# Editing a nanobody against RlpA

The target was RlpA from Bacteroidota, a probable endolytic peptidoglycan transglycosylase, and the sequence used may represent just one domain. The site combined an exposed strand surface with neighbouring loops and short helical stretches.

Target sequence: MTRLLQLTIFFLIISTGFSFAQKQGNASYYSHRLKGRHTSDGGKYHPDSMTCAHRTYPLGTILRVRNPKNSKQVFVRVTDRGPHQRRLMIDLSYSAAKQLEIIGAGIALVEVTRLDSMPLSIPTPIYSPLPILRVSKVDVNKTLQPAS

The starting binder was a 125-residue nanobody: QVQLVESGGGSVQAGGSLRLSCAASGTTHLFQLMGWFRQAPGKEREGVAALKPKTGKKYYADSVKGRFTVSLDNAKNTVYLQMNSLKPEDTALYYCAASLQVTVKVLRARYYLYWGQGTQVTVSA

Numbering runs sequentially along each chain and follows no antibody scheme. All structures and outcomes were computed, and none was measured. Each variant was compared with the parent, the best design at that point.

## 1. Leu100Phe/Gln101Asn/Val102Ala

In the binder's CDR3, Leu100 lay against target Phe75, Gln101 touched Met50 and Phe75 and hydrogen-bonded to the Phe75 backbone, and Val102 grazed Gln99. Together these edits hurt predicted binding.

Phe100 additionally reached target Leu115, Asn101 kept the glutamine's contacts, and the Ala102 backbone bonded to Gln99. However, the binder moved and its Leu30 left Leu115. No single edit could be blamed.

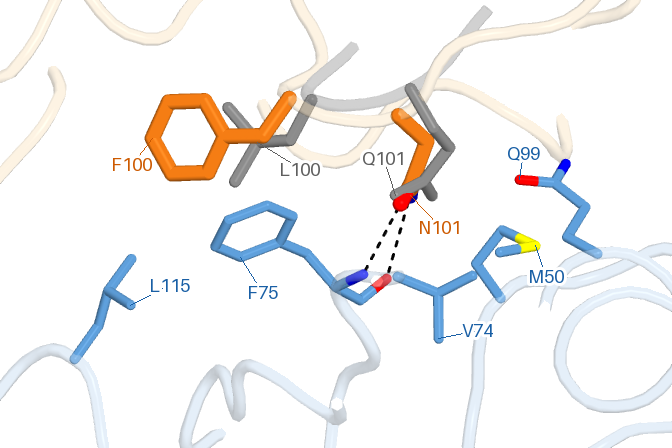
Gln101Asn and Leu100Phe near target Met50, Phe75 and Leu115, with the old binder overlaid on the new pose, old side chains gray, new ones orange and target residues blue. Dashes in these pictures mark polar contacts in a single prediction; the text counts only contacts that most of the models share.

## 2. Pro53Thr/Gln101Asn/Val104Thr

Pro53 in CDR2 and Val104 in CDR3 had no lasting target contacts, while Gln101 met target Met50 and Phe75. With these edits, the modelled complex appeared more stable, and the variant became the parent.

Neither threonine engaged the target, and Asn101 preserved the backbone hydrogen bond with a shorter amide. Binder Leu30 again left Leu115, so that separation alone probably did not explain the previous result. The contacts offered no clear reason for the gain.

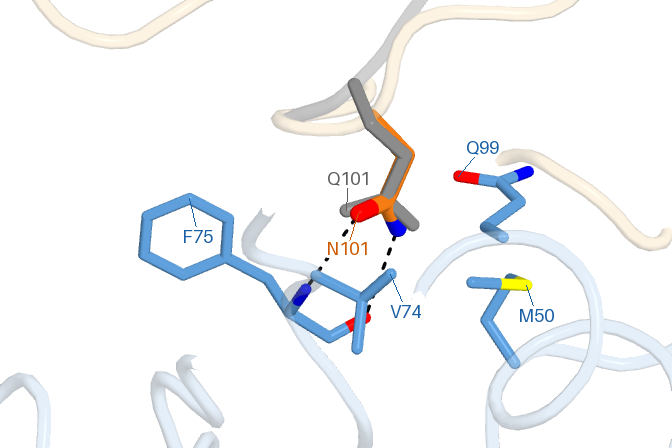
Gln101Asn beside target Met50, Val74, Phe75 and Gln99.

## 3. Tyr111Val

Tyr111 in CDR3 rested against target Met50. Of parent and variant, the better predicted binder was the variant, and Val111 was carried forward.

Valine only brushed Met50, and binder Asn101 lost touch with that residue too. Thinner contacts do not explain an improvement, though removing the bulky ring may have let the loop settle more comfortably.

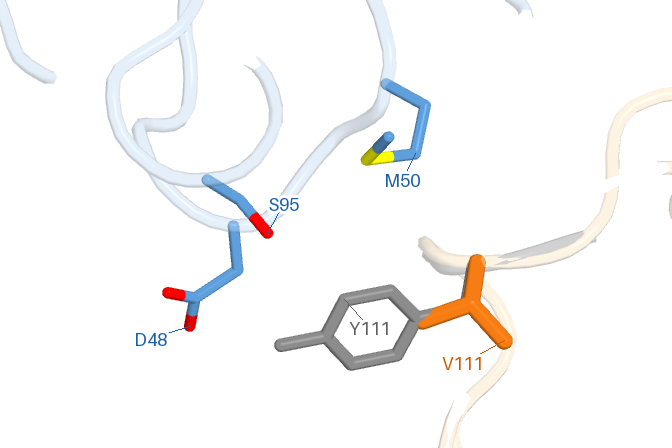
Tyr111Val near target Asp48, Met50 and Ser95.

## 4. Leu30Ser/Leu100Ile/Tyr114Trp

Leu30 in CDR1 skimmed target Leu115, while in CDR3 Leu100 met Phe75 and Tyr114 met Ile62. Per the model, binding moved downward, and the parent stayed.

Ser30 made no persistent contact. Ile100 and Trp114 kept their partners and both reached Leu115, but the nanobody adopted a different orientation. Reshaping these side chains may have disturbed the overall fit.

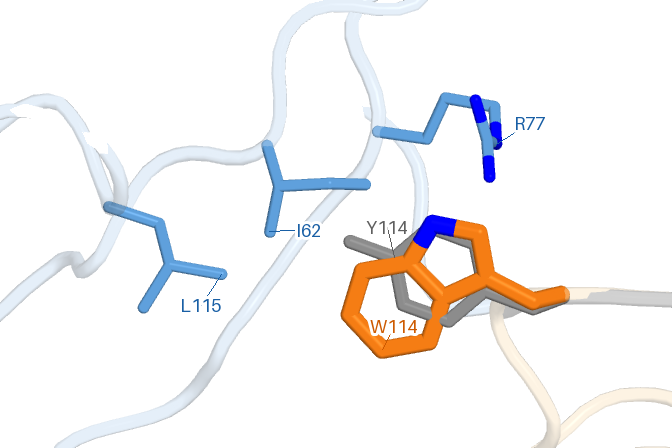
Tyr114Trp near target Ile62, Arg77 and Leu115, with the old binder superposed on the new pose.

## 5. His29Tyr/Phe31Ile/Arg108Asn

His29 and Phe31 in CDR1 had no regular partners, whereas Arg108 in CDR3 formed a salt bridge with target Asp48. With these edits applied, predicted binding was enhanced, and this became the parent.

Tyr29 lay along target Leu120, Ser121 and Ile122 and hydrogen-bonded to the Pro119 backbone. Ile31 and Asn108 stayed clear of the target. As the binder resettled, its Thr27 met Leu120, Leu30 met Phe75, and Asn101 regained Met50. Broader CDR1 contact plausibly outweighed the lost salt bridge, but the edits were not separated.

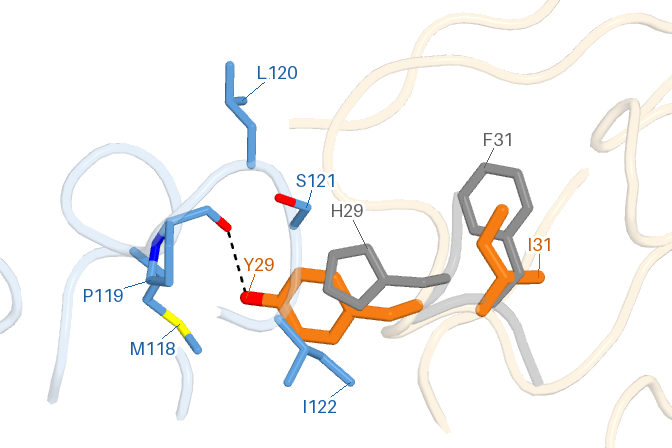
His29Tyr and Phe31Ile beside the target loop from Met118 to Ile122.

## 6. Tyr29Phe/Leu113Gln/Tyr114Phe

Tyr29 lined the target's Pro119–Ile122 loop. In CDR3, Leu113 touched Phe75 and bonded through its backbone to Arg77, and Tyr114 touched Ile62. The computed effect was unfavorable.

Phe29 retained only Leu120, and Phe114 stayed on Ile62. Gln113 still met Phe75, bonding to its backbone, but lost Arg77. Binder Leu30 also came away from Phe75 and Leu115. The cost could have arisen in either loop.

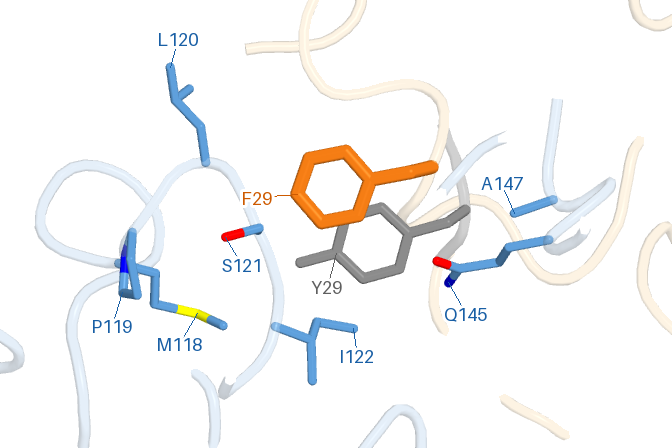
Tyr29Phe with target Met118 to Ile122, Gln145 and Ala147.

## 7. Asn101Leu

Asn101 sat against target Met50 and Phe75, hydrogen-bonded to the latter's backbone. This edit badly hurt predicted binding.

The model could no longer place the nanobody reliably. Leucine is close to asparagine in size but has no side-chain hydrogen-bonding groups, so the amide, shared by the original glutamine, probably anchored CDR3 to the strand.

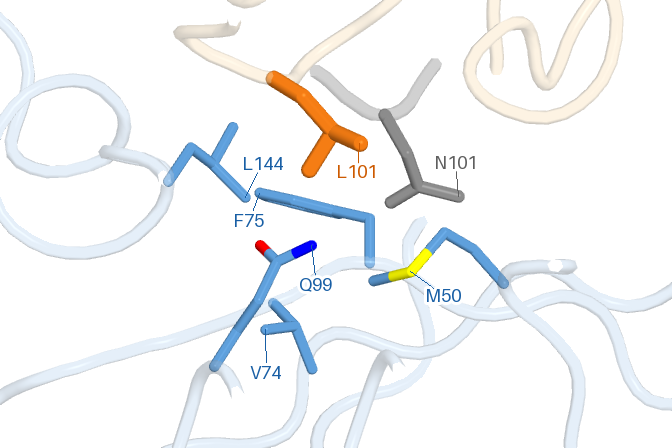
Asn101Leu with target Met50, Val74, Phe75 and Gln99.

## 8. Tyr29Ser

Tyr29 ran along target Leu120 to Ile122 and bonded to the Pro119 backbone. Carrying serine, the modelled complex appeared about as stable as the parent, which was retained.

Ser29 had no lasting contacts, and binder Leu30 slipped off Phe75. The tyrosine's extensive contacts therefore seemed dispensable, which cautions against crediting it alone for variant 5 or blaming its replacement for variant 6.

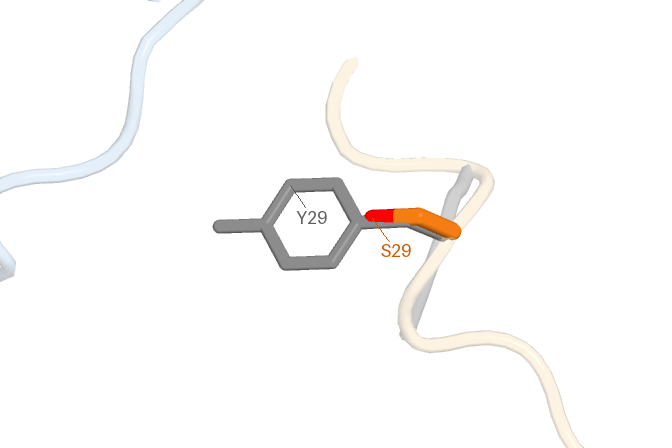
Tyr29Ser, with the old binder overlaid on the new pose.

## 9. Arg110Asp

Arg110 in CDR3 leaned on target His46. Of the two designs, the parent was predicted to bind better.

Asp110 left His46 and lay against Asp48 and Ser49. This brought negative charges together, so repulsion from Asp48 was a likely cause, perhaps compounded by losing the histidine contact.

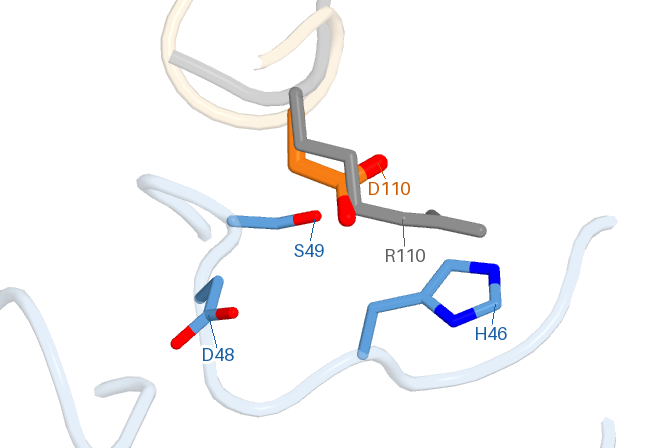
Arg110Asp beside target His46, Asp48 and Ser49.

## 10. Val102Ser

Val102 hydrogen-bonded through its backbone to target Gln99. Per the model, binding moved neither clearly up nor down, and the parent stayed.

Ser102 kept the bond, and binder Tyr29 added contact with Pro119. Alanine had made the same bond in variant 1, suggesting that the main chain did the work here.

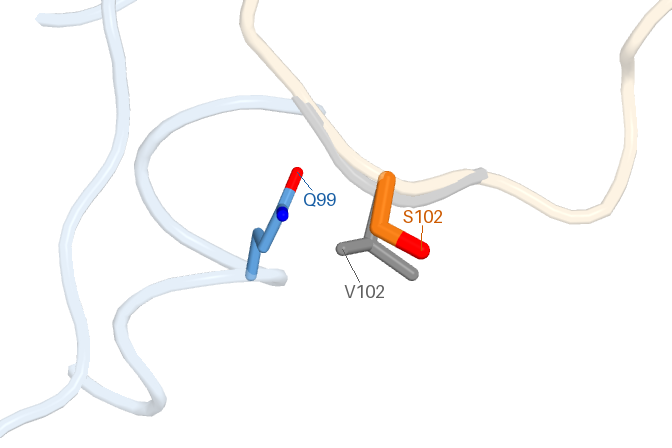
Val102Ser beside target Gln99.

## 11. Leu100Gln/Lys105Thr/Val111Asp

Within CDR3, Leu100 touched target Phe75, Lys105 formed a salt bridge with Asp48, and Val111 grazed Asp48. With these edits, predicted binding was greatly reduced.

Gln100 remained on Phe75, Thr105 lost the salt bridge, and Asp111 sat marginally against Asp48. Binder Leu30 left Phe75, although Gln1 reached Asp116 and Tyr29 reached Pro119. Removing a positive charge and adding a negative one near Asp48 probably hurt, as might a polar group against Phe75.

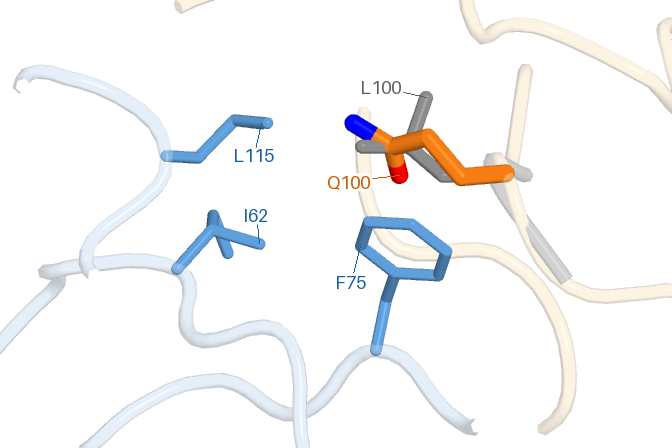
Leu100Gln near target Ile62, Phe75 and Leu115, with the old binder superposed on the new pose.

## 12. Thr27Phe/Leu100Ile/Tyr114Arg

Thr27 in CDR1 touched target Leu120, Leu100 touched Phe75, and Tyr114 touched Ile62. The computed effect was strongly unfavorable.

Phe27 spread across Leu115, Met118, Pro119 and Leu120, while Ile100 and Arg114 kept their partners. The contacts did not explain the loss, though a charge against nonpolar Ile62 or a branched side chain at 100 may have fitted poorly.

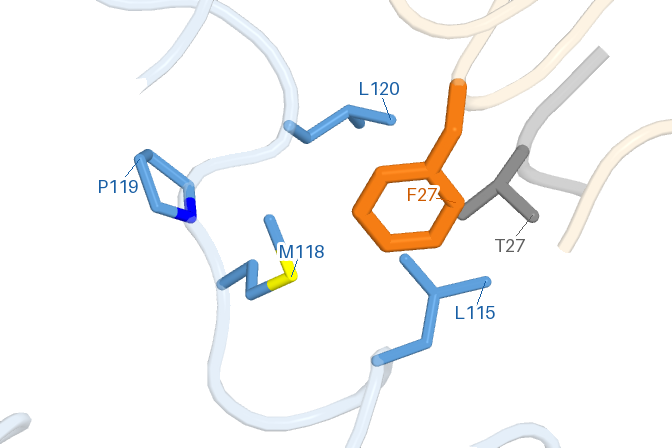
Thr27Phe among target Leu115, Met118, Pro119 and Leu120.

## 13. Thr28Ser/Asn101Lys/Arg110Gln

Thr28 in CDR1 had no stable partner, Asn101 held target Met50 and Phe75, and Arg110 met His46. This combination severely hurt predicted binding.

No dependable binding arrangement emerged. By analogy with Asn101Leu, losing the amide was the leading suspect, although the other edits could have contributed.

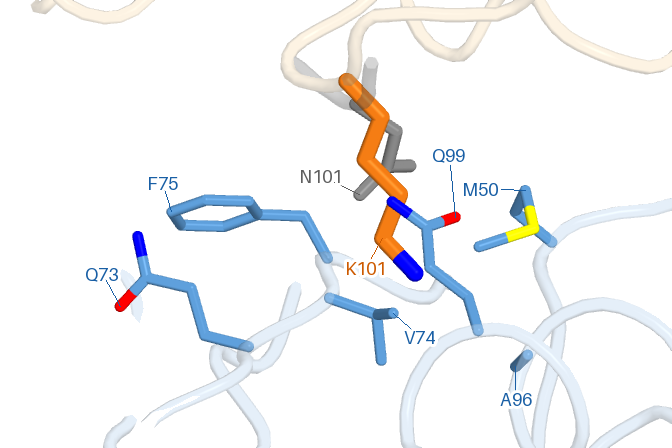
Asn101Lys near target Met50, Phe75 and Gln99, with the variant overlaid on the earlier design's pose.

## 14. Leu30Arg

Leu30 nestled against target Phe75, Leu115 and Met118. Carrying arginine, the modelled complex appeared roughly as stable, and the parent was kept.

Arg30 did not engage the target. Binder Thr27 left Leu120, Tyr29 traded Pro119 and Leu120 for Arg64 and Phe75, and Gln1 reached Asp116. CDR1 apparently could rearrange to compensate.

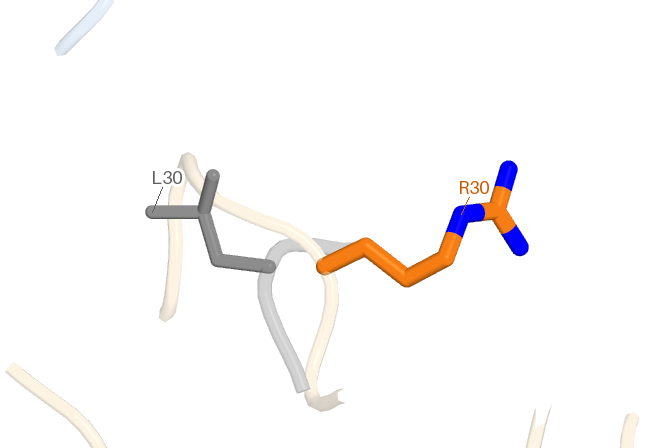
Leu30Arg, with the old binder superposed on the new pose.

## 15. Leu100Ile/Arg110Thr/Leu113Ser

Leu100 and Leu113 both touched target Phe75, the Leu113 backbone bonded to Arg77, and Arg110 met His46. Per the model, binding moved sharply downward.

Ile100 stayed on Phe75, but Thr110 only skimmed Asp48 to Met50, Ser113 disengaged, and binder Tyr114 lost Ile62. Shortening the side chains at 110 and 113 probably loosened CDR3's hold.

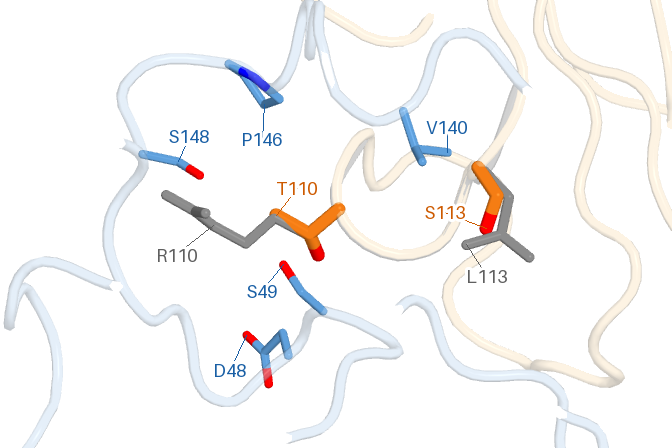
Arg110Thr and Leu113Ser with target Asp48, Ser49 and Pro146, the old binder overlaid on the new pose.

## What this target wants from a binder

The best design was variant 5, carrying His29Tyr/Phe31Ile/Pro53Thr/Gln101Asn/Val104Thr/Arg108Asn/Tyr111Val. Its interface was modelled confidently, and it was predicted to bind far better than the starting nanobody.

Final sequence: QVQLVESGGGSVQAGGSLRLSCAASGTTYLIQLMGWFRQAPGKEREGVAALKTKTGKKYYADSVKGRFTVSLDNAKNTVYLQMNSLKPEDTALYYCAASLNVTTKVLNARVYLYWGQGTQVTVSA

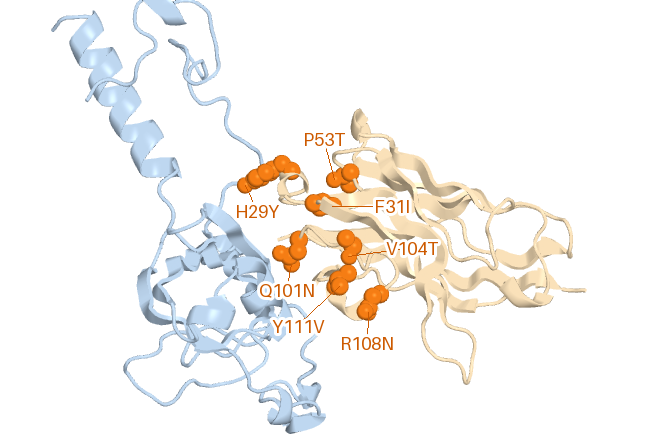
The final complex, with the target pale blue, the binder pale orange and side chains that differ from the start as orange spheres.

The predictions favored a CDR3 anchored around target Phe75, above all by an amide at binder position 101 bonding to the strand backbone. They also favored keeping Leu100 and Leu113 against Phe75 and Tyr114 against Ile62, although these were only changed in combinations. Near target His46 and Asp48, they favored Arg110, valine over tyrosine at 111, and probably the Lys105 salt bridge.

Binder positions 29, 30 and 102 tolerated the single edits tried, and extra hydrophobic contact did not reliably improve predicted binding. The clearest things to avoid, by these predictions, were losing the amide at 101 and placing an acidic side chain beside target Asp48.